# Changing a nanobody against SdhE

The starting design is a 125-residue nanobody with no reliably predicted position on its target, the FAD assembly factor SdhE from Pseudomonas syringae pv. syringae. Every structure and outcome here is computed; none comes from an assay.

Target sequence: MVEDVELNRLYWHSRRGMLELDVLLVPFVREVYPHLNDVDRDLYRRLLTCEDQDMFGWFMQRAESEDAELQRMVRMILDRVQPQ

Starting design: EVQLVESGGGVVQPGGSLRLSCAASGFTDDSPVMYWYRQAAGIERELIASILLPNITVYVDSVKGRFTISRDNSENTMYLQMNSLRAEDTGLYYCAKPVFIFSPRGRVLGYIDYWGQGTLVTVSS

Modelled complex:
Amino acid sequence: MVEDVELNRLYWHSRRGMLELDVLLVPFVREVYPHLNDVDRDLYRRLLTCEDQDMFGWFMQRAESEDAELQRMVRMILDRVQPQ
Amino acid sequence: EVQLVESGGGVVQPGGSLRLSCAASGFTDDSPVMYWYRQAAGIERELIASILLPNITVYVDSVKGRFTISRDNSENTMYLQMNSLRAEDTGLYYCAKPVFIFSPRGRVLGYIDYWGQGTLVTVSS
């Protein structure tokens, strides 16, 4: 019950209105976030406080976040959609 | 001069396959981002598949498992393999390429969309 409310809030924050971000973040919050440990859930929430223009540069691999933990979360999201 | 040229459209029976090509020329950016859109008669153009980064591909639900987007880096050509085609897949298929403008530290500042002229796909008996 409380977790469902939190997931709905997080879903809304994951929708950025930018196609390139939405296709990465929305499936991640639906399919991966509920299974993350508390540290990684907090890290994802921290990522969502970043500006879209910075996040897009990280996901497009034009830059990395100076915060190593944020960059770890960026890589986790990318690893989910990249075939290996 | 930048150019996108689609090819490979045609008439095919339901359940059939087609492979579309999008040849990109004249682009000087190194971004791999490219899209496939389609437009059925009387409907707005819809995004159906994307390459966002090398090896990152995204599909809308209506084509997942049937369509595969890919890219030949040596030929600067993107492909759309369309399998198990249905009548509702009929439409004009466009490739598109956004050219992103990045700051020196990698922040996106804007973009310009480039479009091809489209290639027609008709799925009918």

Numbering runs sequentially along each chain, without an antibody scheme. All changes are in the binder, and each mutant is built from and compared with the incumbent, the best design so far.

## L52V/V108M

L52 in CDR2 and V108 in CDR3 have no assignable contacts. How does L52V/V108M affect the thermodynamic favourability of binding?

It is predicted to go down slightly. Placement remains uncertain, so contacts cannot say why.

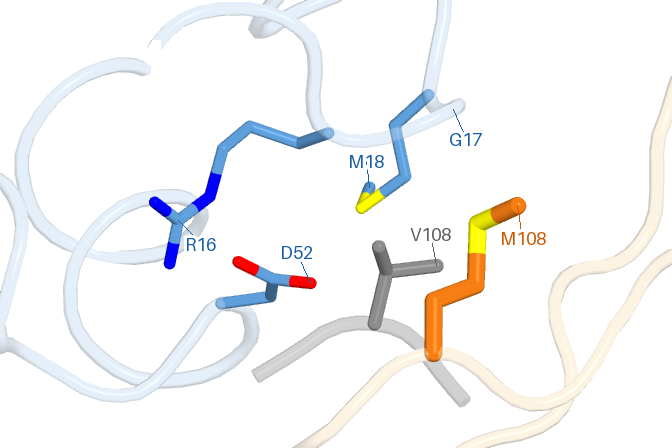
V108M near target R16, G17, M18 and D52 (blue), with the old side chain grey, the new orange, and the old binder overlaid on the new pose. Only one of the repeated predictions is pictured each time, with dashes for its possible hydrogen bonds; the text follows the consensus of the predictions, so the two can differ.

## I56D/F102Q

Hydrophobic I56 in CDR2 and F102 in CDR3, their partners unknown, become acidic and polar respectively. How would you characterise the impact on the bound state?

The modelled bound state is destabilised. No dependable pose emerges to explain this.

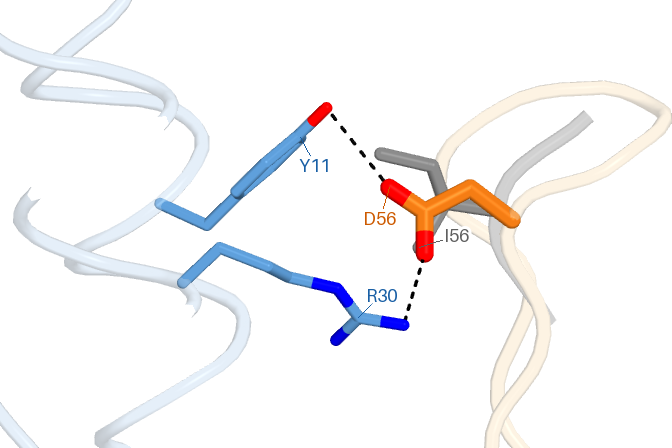
I56D near target Y11 and R30, old binder overlaid on the new pose.

## D30K/P54N

Suppose someone reverses the charge of D30 in CDR1 and replaces rigid P54 in CDR2 with asparagine, neither having known contacts. Would that be an upgrade for binding?

No, a predicted downgrade. The binder still lacks a clear site, leaving the cause open.

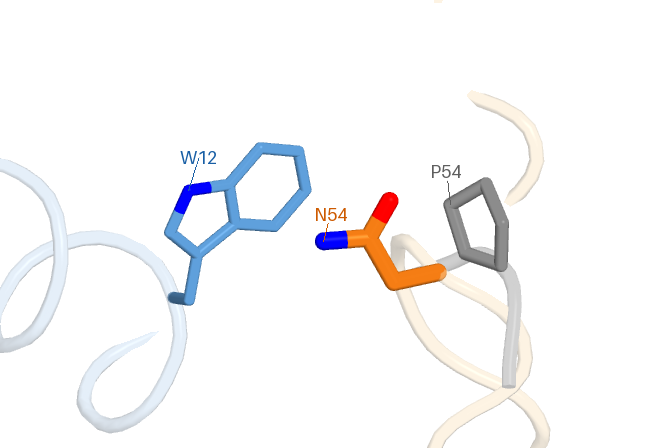
P54N near target W12, old binder overlaid on the new pose.

## L52F/P54G

In the unplaced CDR2, L52 becomes aromatic and P54 becomes flexible glycine. Is this tolerated without loss of affinity?

Yes, and predicted affinity even improves, making this mutant the incumbent. A credible pose appears, with F52 against the target's helical E20 and V23, while G54 makes no lasting contact. The ring may supply packing surface and glycine may let the loop settle, but their contributions cannot be separated.

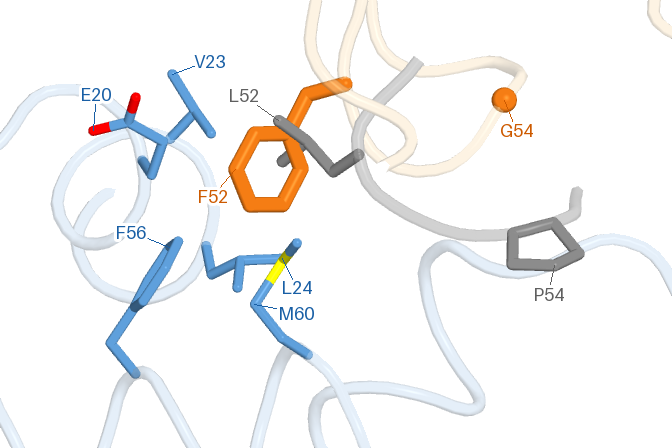
L52F/P54G with target E20, V23, L24, F56 and M60.

## S31V/R107Y

S31 in CDR1 grazes target M60 and R62. R107 in CDR3 forms salt bridges with target E51 and D54, and both packs against and hydrogen-bonds to Q53. Is S31V/R107Y worse at binding than the incumbent?

Yes, it is predicted to be worse. The pose becomes uncertain. Tyrosine cannot keep those salt bridges, though its bulk or the new valine could also be responsible.

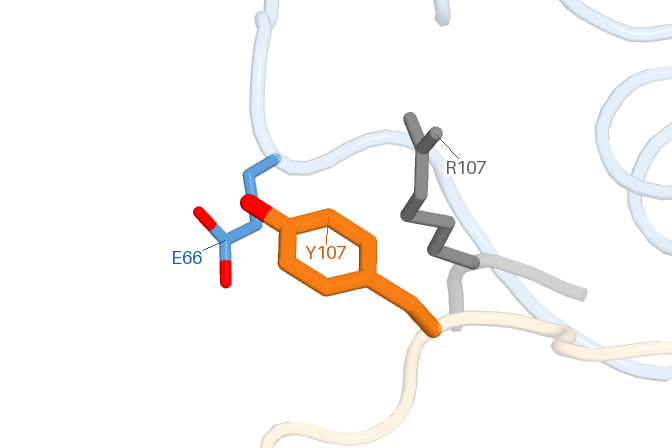
R107Y near target E66, old binder overlaid on the new pose.

## F102Y/G106Y

In CDR3, F102 rests on target F56, G57 and R62, while G106 brushes target Q53, G57, R62 and A63. Does placing tyrosine at both weaken or strengthen the association?

It weakens the predicted association. No reliable pose remains; perhaps the added hydroxyl at 102 or the ring at 106 crowds this patch.

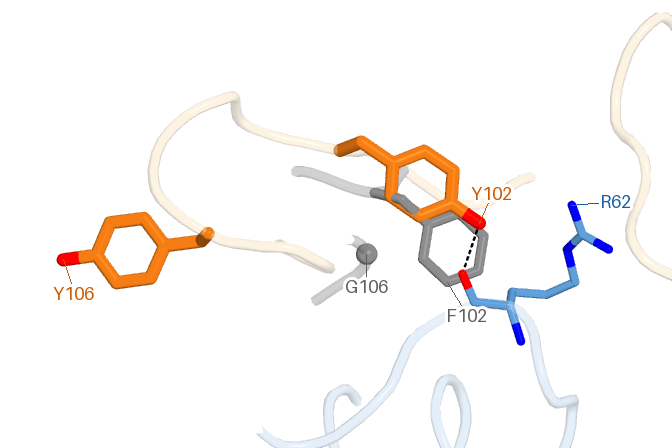
F102Y/G106Y near target R62, old binder overlaid on the new pose.

## I56L/F102L

Binder I56 lies against target V23, L24 and V81, and F102 against target F56, G57 and R62. How does changing both to leucine affect the favourability of binding?

Computed favourability goes down. Placement is again unclear. Both sites stay hydrophobic, which suggests that shape matters at one or both.

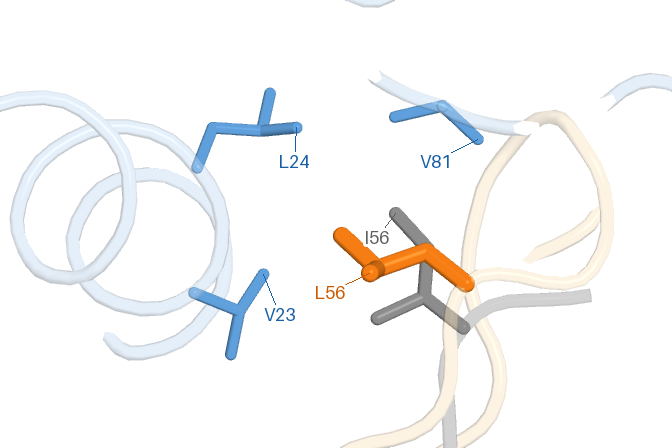
I56L with target V23, L24 and V81.

## P98K/V108F

In CDR3, P98 has no consistent partner. V108 packs against target Q53 and F56 and shares a backbone hydrogen bond with Q53. What is the impact of P98K/V108F on the bound state?

The modelled bound state is greatly stabilised, and this mutant becomes the incumbent. K98 forms a salt bridge with target E20. F108 keeps valine's contacts and also reaches target M18, while binder F100 gains target M60. Charge pairing and fuller hydrophobic burial plausibly both help, although neither change is tested alone.

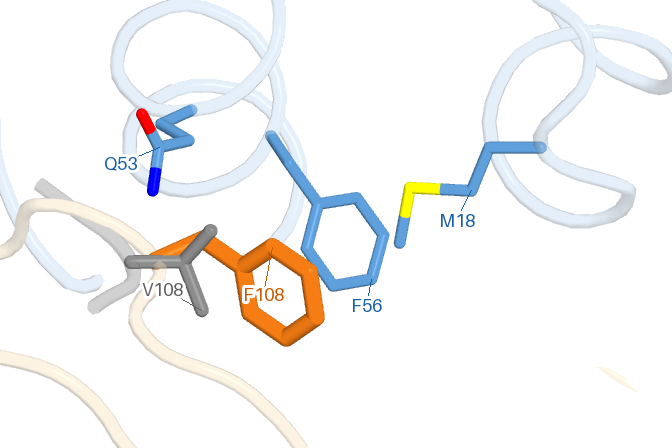
V108F with target M18, Q53 and F56.

## F102E/G106W

F102 now covers target F56, G57, M60 and R62, and G106 skims target Q53, G57, R62 and A63. Would swapping in F102E/G106W be an upgrade for binding?

No, a predicted downgrade. E102 holds no steady contact, and W106 takes over target F56 and G57 in a shifted pose. Despite new packing on target L19, the salt bridges from K98 to target E20 and R107 to target E51 disappear. A carboxylate probably suits this largely nonpolar patch poorly, and tryptophan may displace the loop.

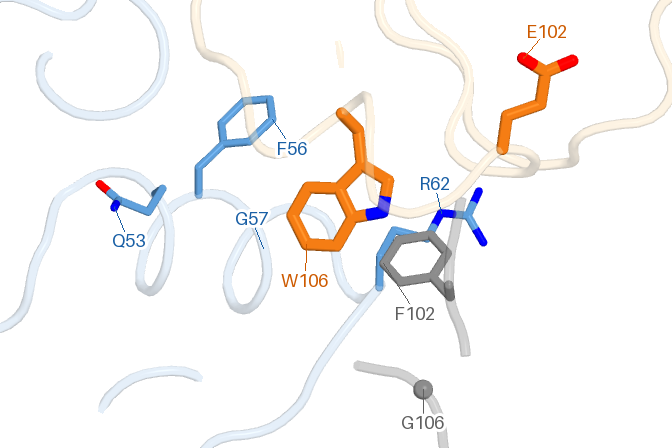
F102E/G106W with target Q53, F56, G57 and R62, old binder overlaid on the new pose.

## I56F/F108R

Binder I56 touches target V81, while F108 sits on target M18, Q53 and F56, its backbone bonded to Q53. Is I56F/F108R tolerated without loss of affinity?

No, predicted affinity is lost. The binder's new F56 reaches target V23 as well as V81, and R108 pairs with target E51 and D54. However, the pose shifts, parting K98 from target E20 and F102 from target F56 and G57. The new salt bridges apparently cannot repay what is given up.

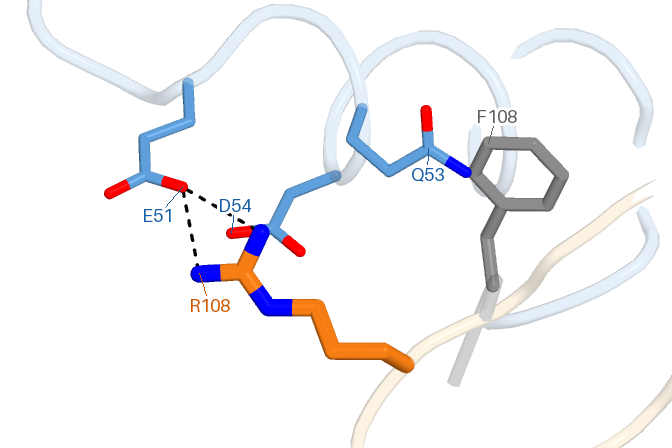
F108R with target E51, Q53 and D54, old binder overlaid on the new pose.

## F52E/F100K

F52 contacts target E20, V23, L24 and M60, and F100 in CDR3 contacts target E20, F56 and M60. With both rings replaced by charges, is the mutant worse at binding than the incumbent?

Yes, far worse in the prediction. It has no trustworthy pose. These rings likely form a hydrophobic core where burying charge is costly, and target E20 may repel E52.

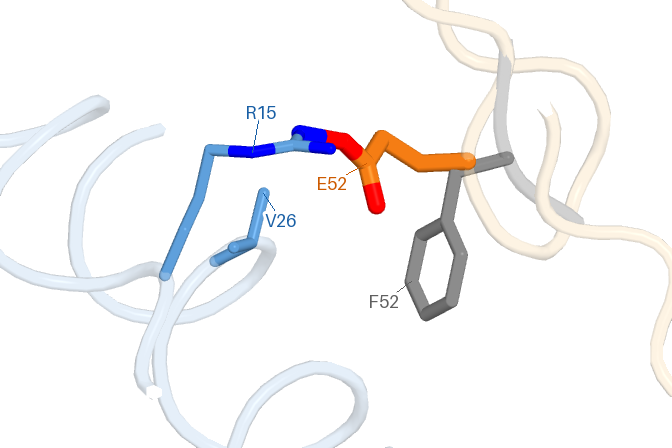
F52E near target R15 and V26, old binder overlaid on the new pose.

## F52L/R107S

F52 packs against target E20, V23, L24 and M60, while R107 bridges target E51 and D54 and leans on Q53. Does F52L/R107S weaken or strengthen the association?

It does neither appreciably in the model, so the incumbent stays. L52 packs against target L19 and V23, S107 hydrogen-bonds to target D54, and binder R105 gains a salt bridge to that same aspartate. Leucine seems to preserve enough nonpolar contact, while the nearby arginine may cover for the missing one.

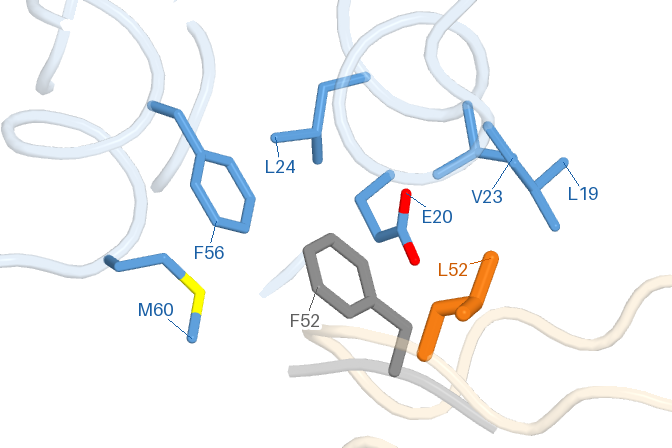
F52L with target L19, E20, V23, L24, F56 and M60.

## P32L/F52R

P32 in CDR1 has no regular contact, whereas F52 meets target E20, V23, L24 and M60. How does P32L/F52R affect the thermodynamic favourability of binding?

It is expected to go down. The pose moves and L32 reaches target M60 and R62, but R52 only grazes target L19. Binder Y35 loses its hydrogen bond to target E20, and F100 leaves target M60. Losing hydrophobic packing at 52 is a plausible cause.

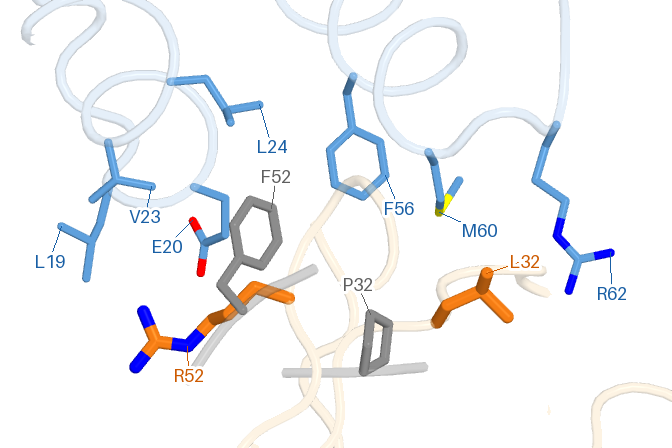
P32L/F52R with target L19, E20, V23, M60 and R62, old binder overlaid on the new pose.

## N55G/L109E

N55 in CDR2 lightly touches target V81 and P83, and L109 in CDR3 has no steady partner. How would you characterise the impact of N55G/L109E on the bound state?

It is predicted to be stabilised, and both changes join the incumbent. G55 makes no lasting contact, E109 just brushes target Q53, and F52 gains target L19. These contacts explain little, though glycine may ease the CDR2 turn.

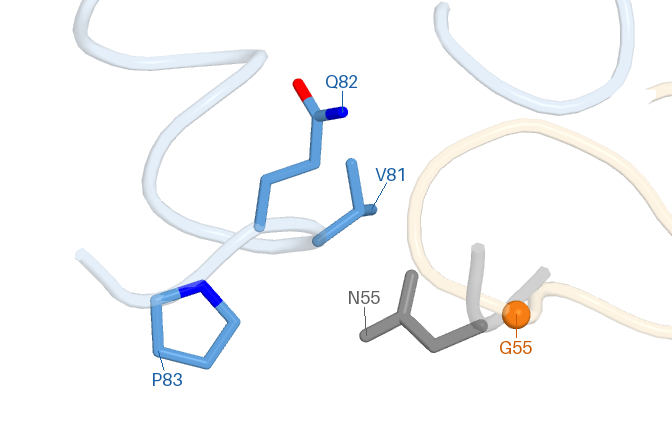
N55G with target V81, Q82 and P83.

## F102Y/G106E

F102 lies over target F56, G57, M60 and R62, and G106 skirts target G57, R62 and A63. Suppose someone swaps in F102Y/G106E. Is that an upgrade for binding?

No, a computed downgrade. E106 packs against target R62 and A63 and forms a salt bridge with R62, but Y102 retains only target F56 and R62, and F100 also loses target M60. The lost packing probably outweighs the added charge pair.

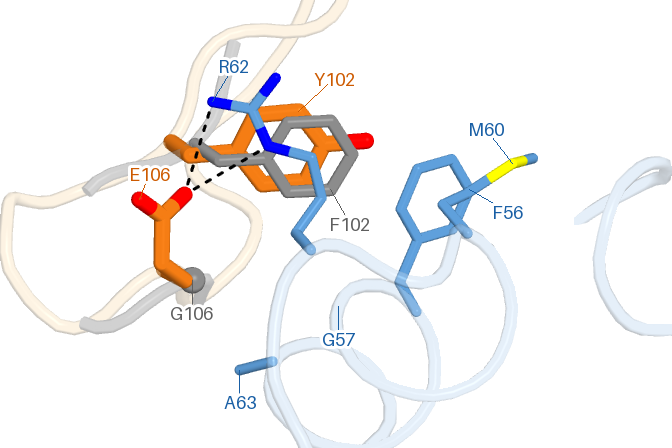
F102Y/G106E with target F56, G57, M60, R62 and A63.

## L52F/P54G/N55G/P98K/V108F/L109E

The best design carries these six changes. It is predicted to bind far better than the start, with moderate confidence in its interface.

Final sequence: EVQLVESGGGVVQPGGSLRLSCAASGFTDDSPVMYWYRQAAGIERELIASIFLGGITVYVDSVKGRFTISRDNSENTMYLQMNSLRAEDTGLYYCAKKVFIFSPRGRFEGYIDYWGQGTLVTVSS

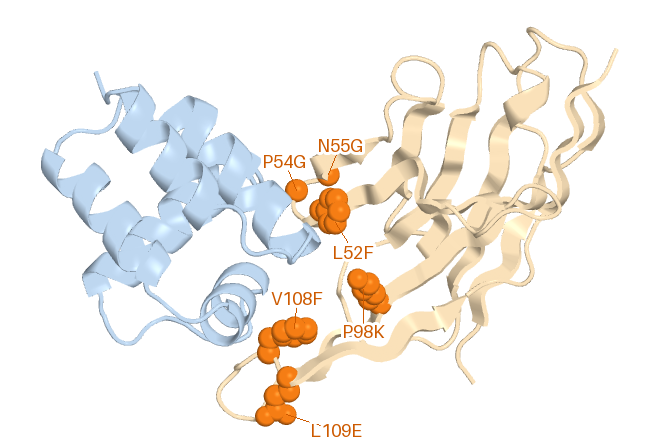
The final complex, with the target pale blue, the binder pale orange and side chains that differ from the start as orange spheres.

The predictions favour hydrophobic cover for the target's helical surface. Binder F52 sits on target L19, E20 and V23, with leucine a plausible alternative, and I56 on target V81. Phenylalanines at 100, 102 and 108 gather around target F56, the first two reaching M60 and the last M18.

Around this core, they favour complementary polar groups: binder K98 and Y35 for target E20, D30 for target R62, and R107 for target E51 and D54, although serine at 107 appears tolerable when binder R105 steps in. Glycines at binder 54 and 55 accompany gains without steady contacts of their own.

The predictions disfavour charge at binder 52, 100 or 108, every tested replacement of I56 or F102, and larger residues at G106. Because changes come in pairs, these single-position preferences remain inferences. Above all, the models argue against giving up core packing for an extra salt bridge.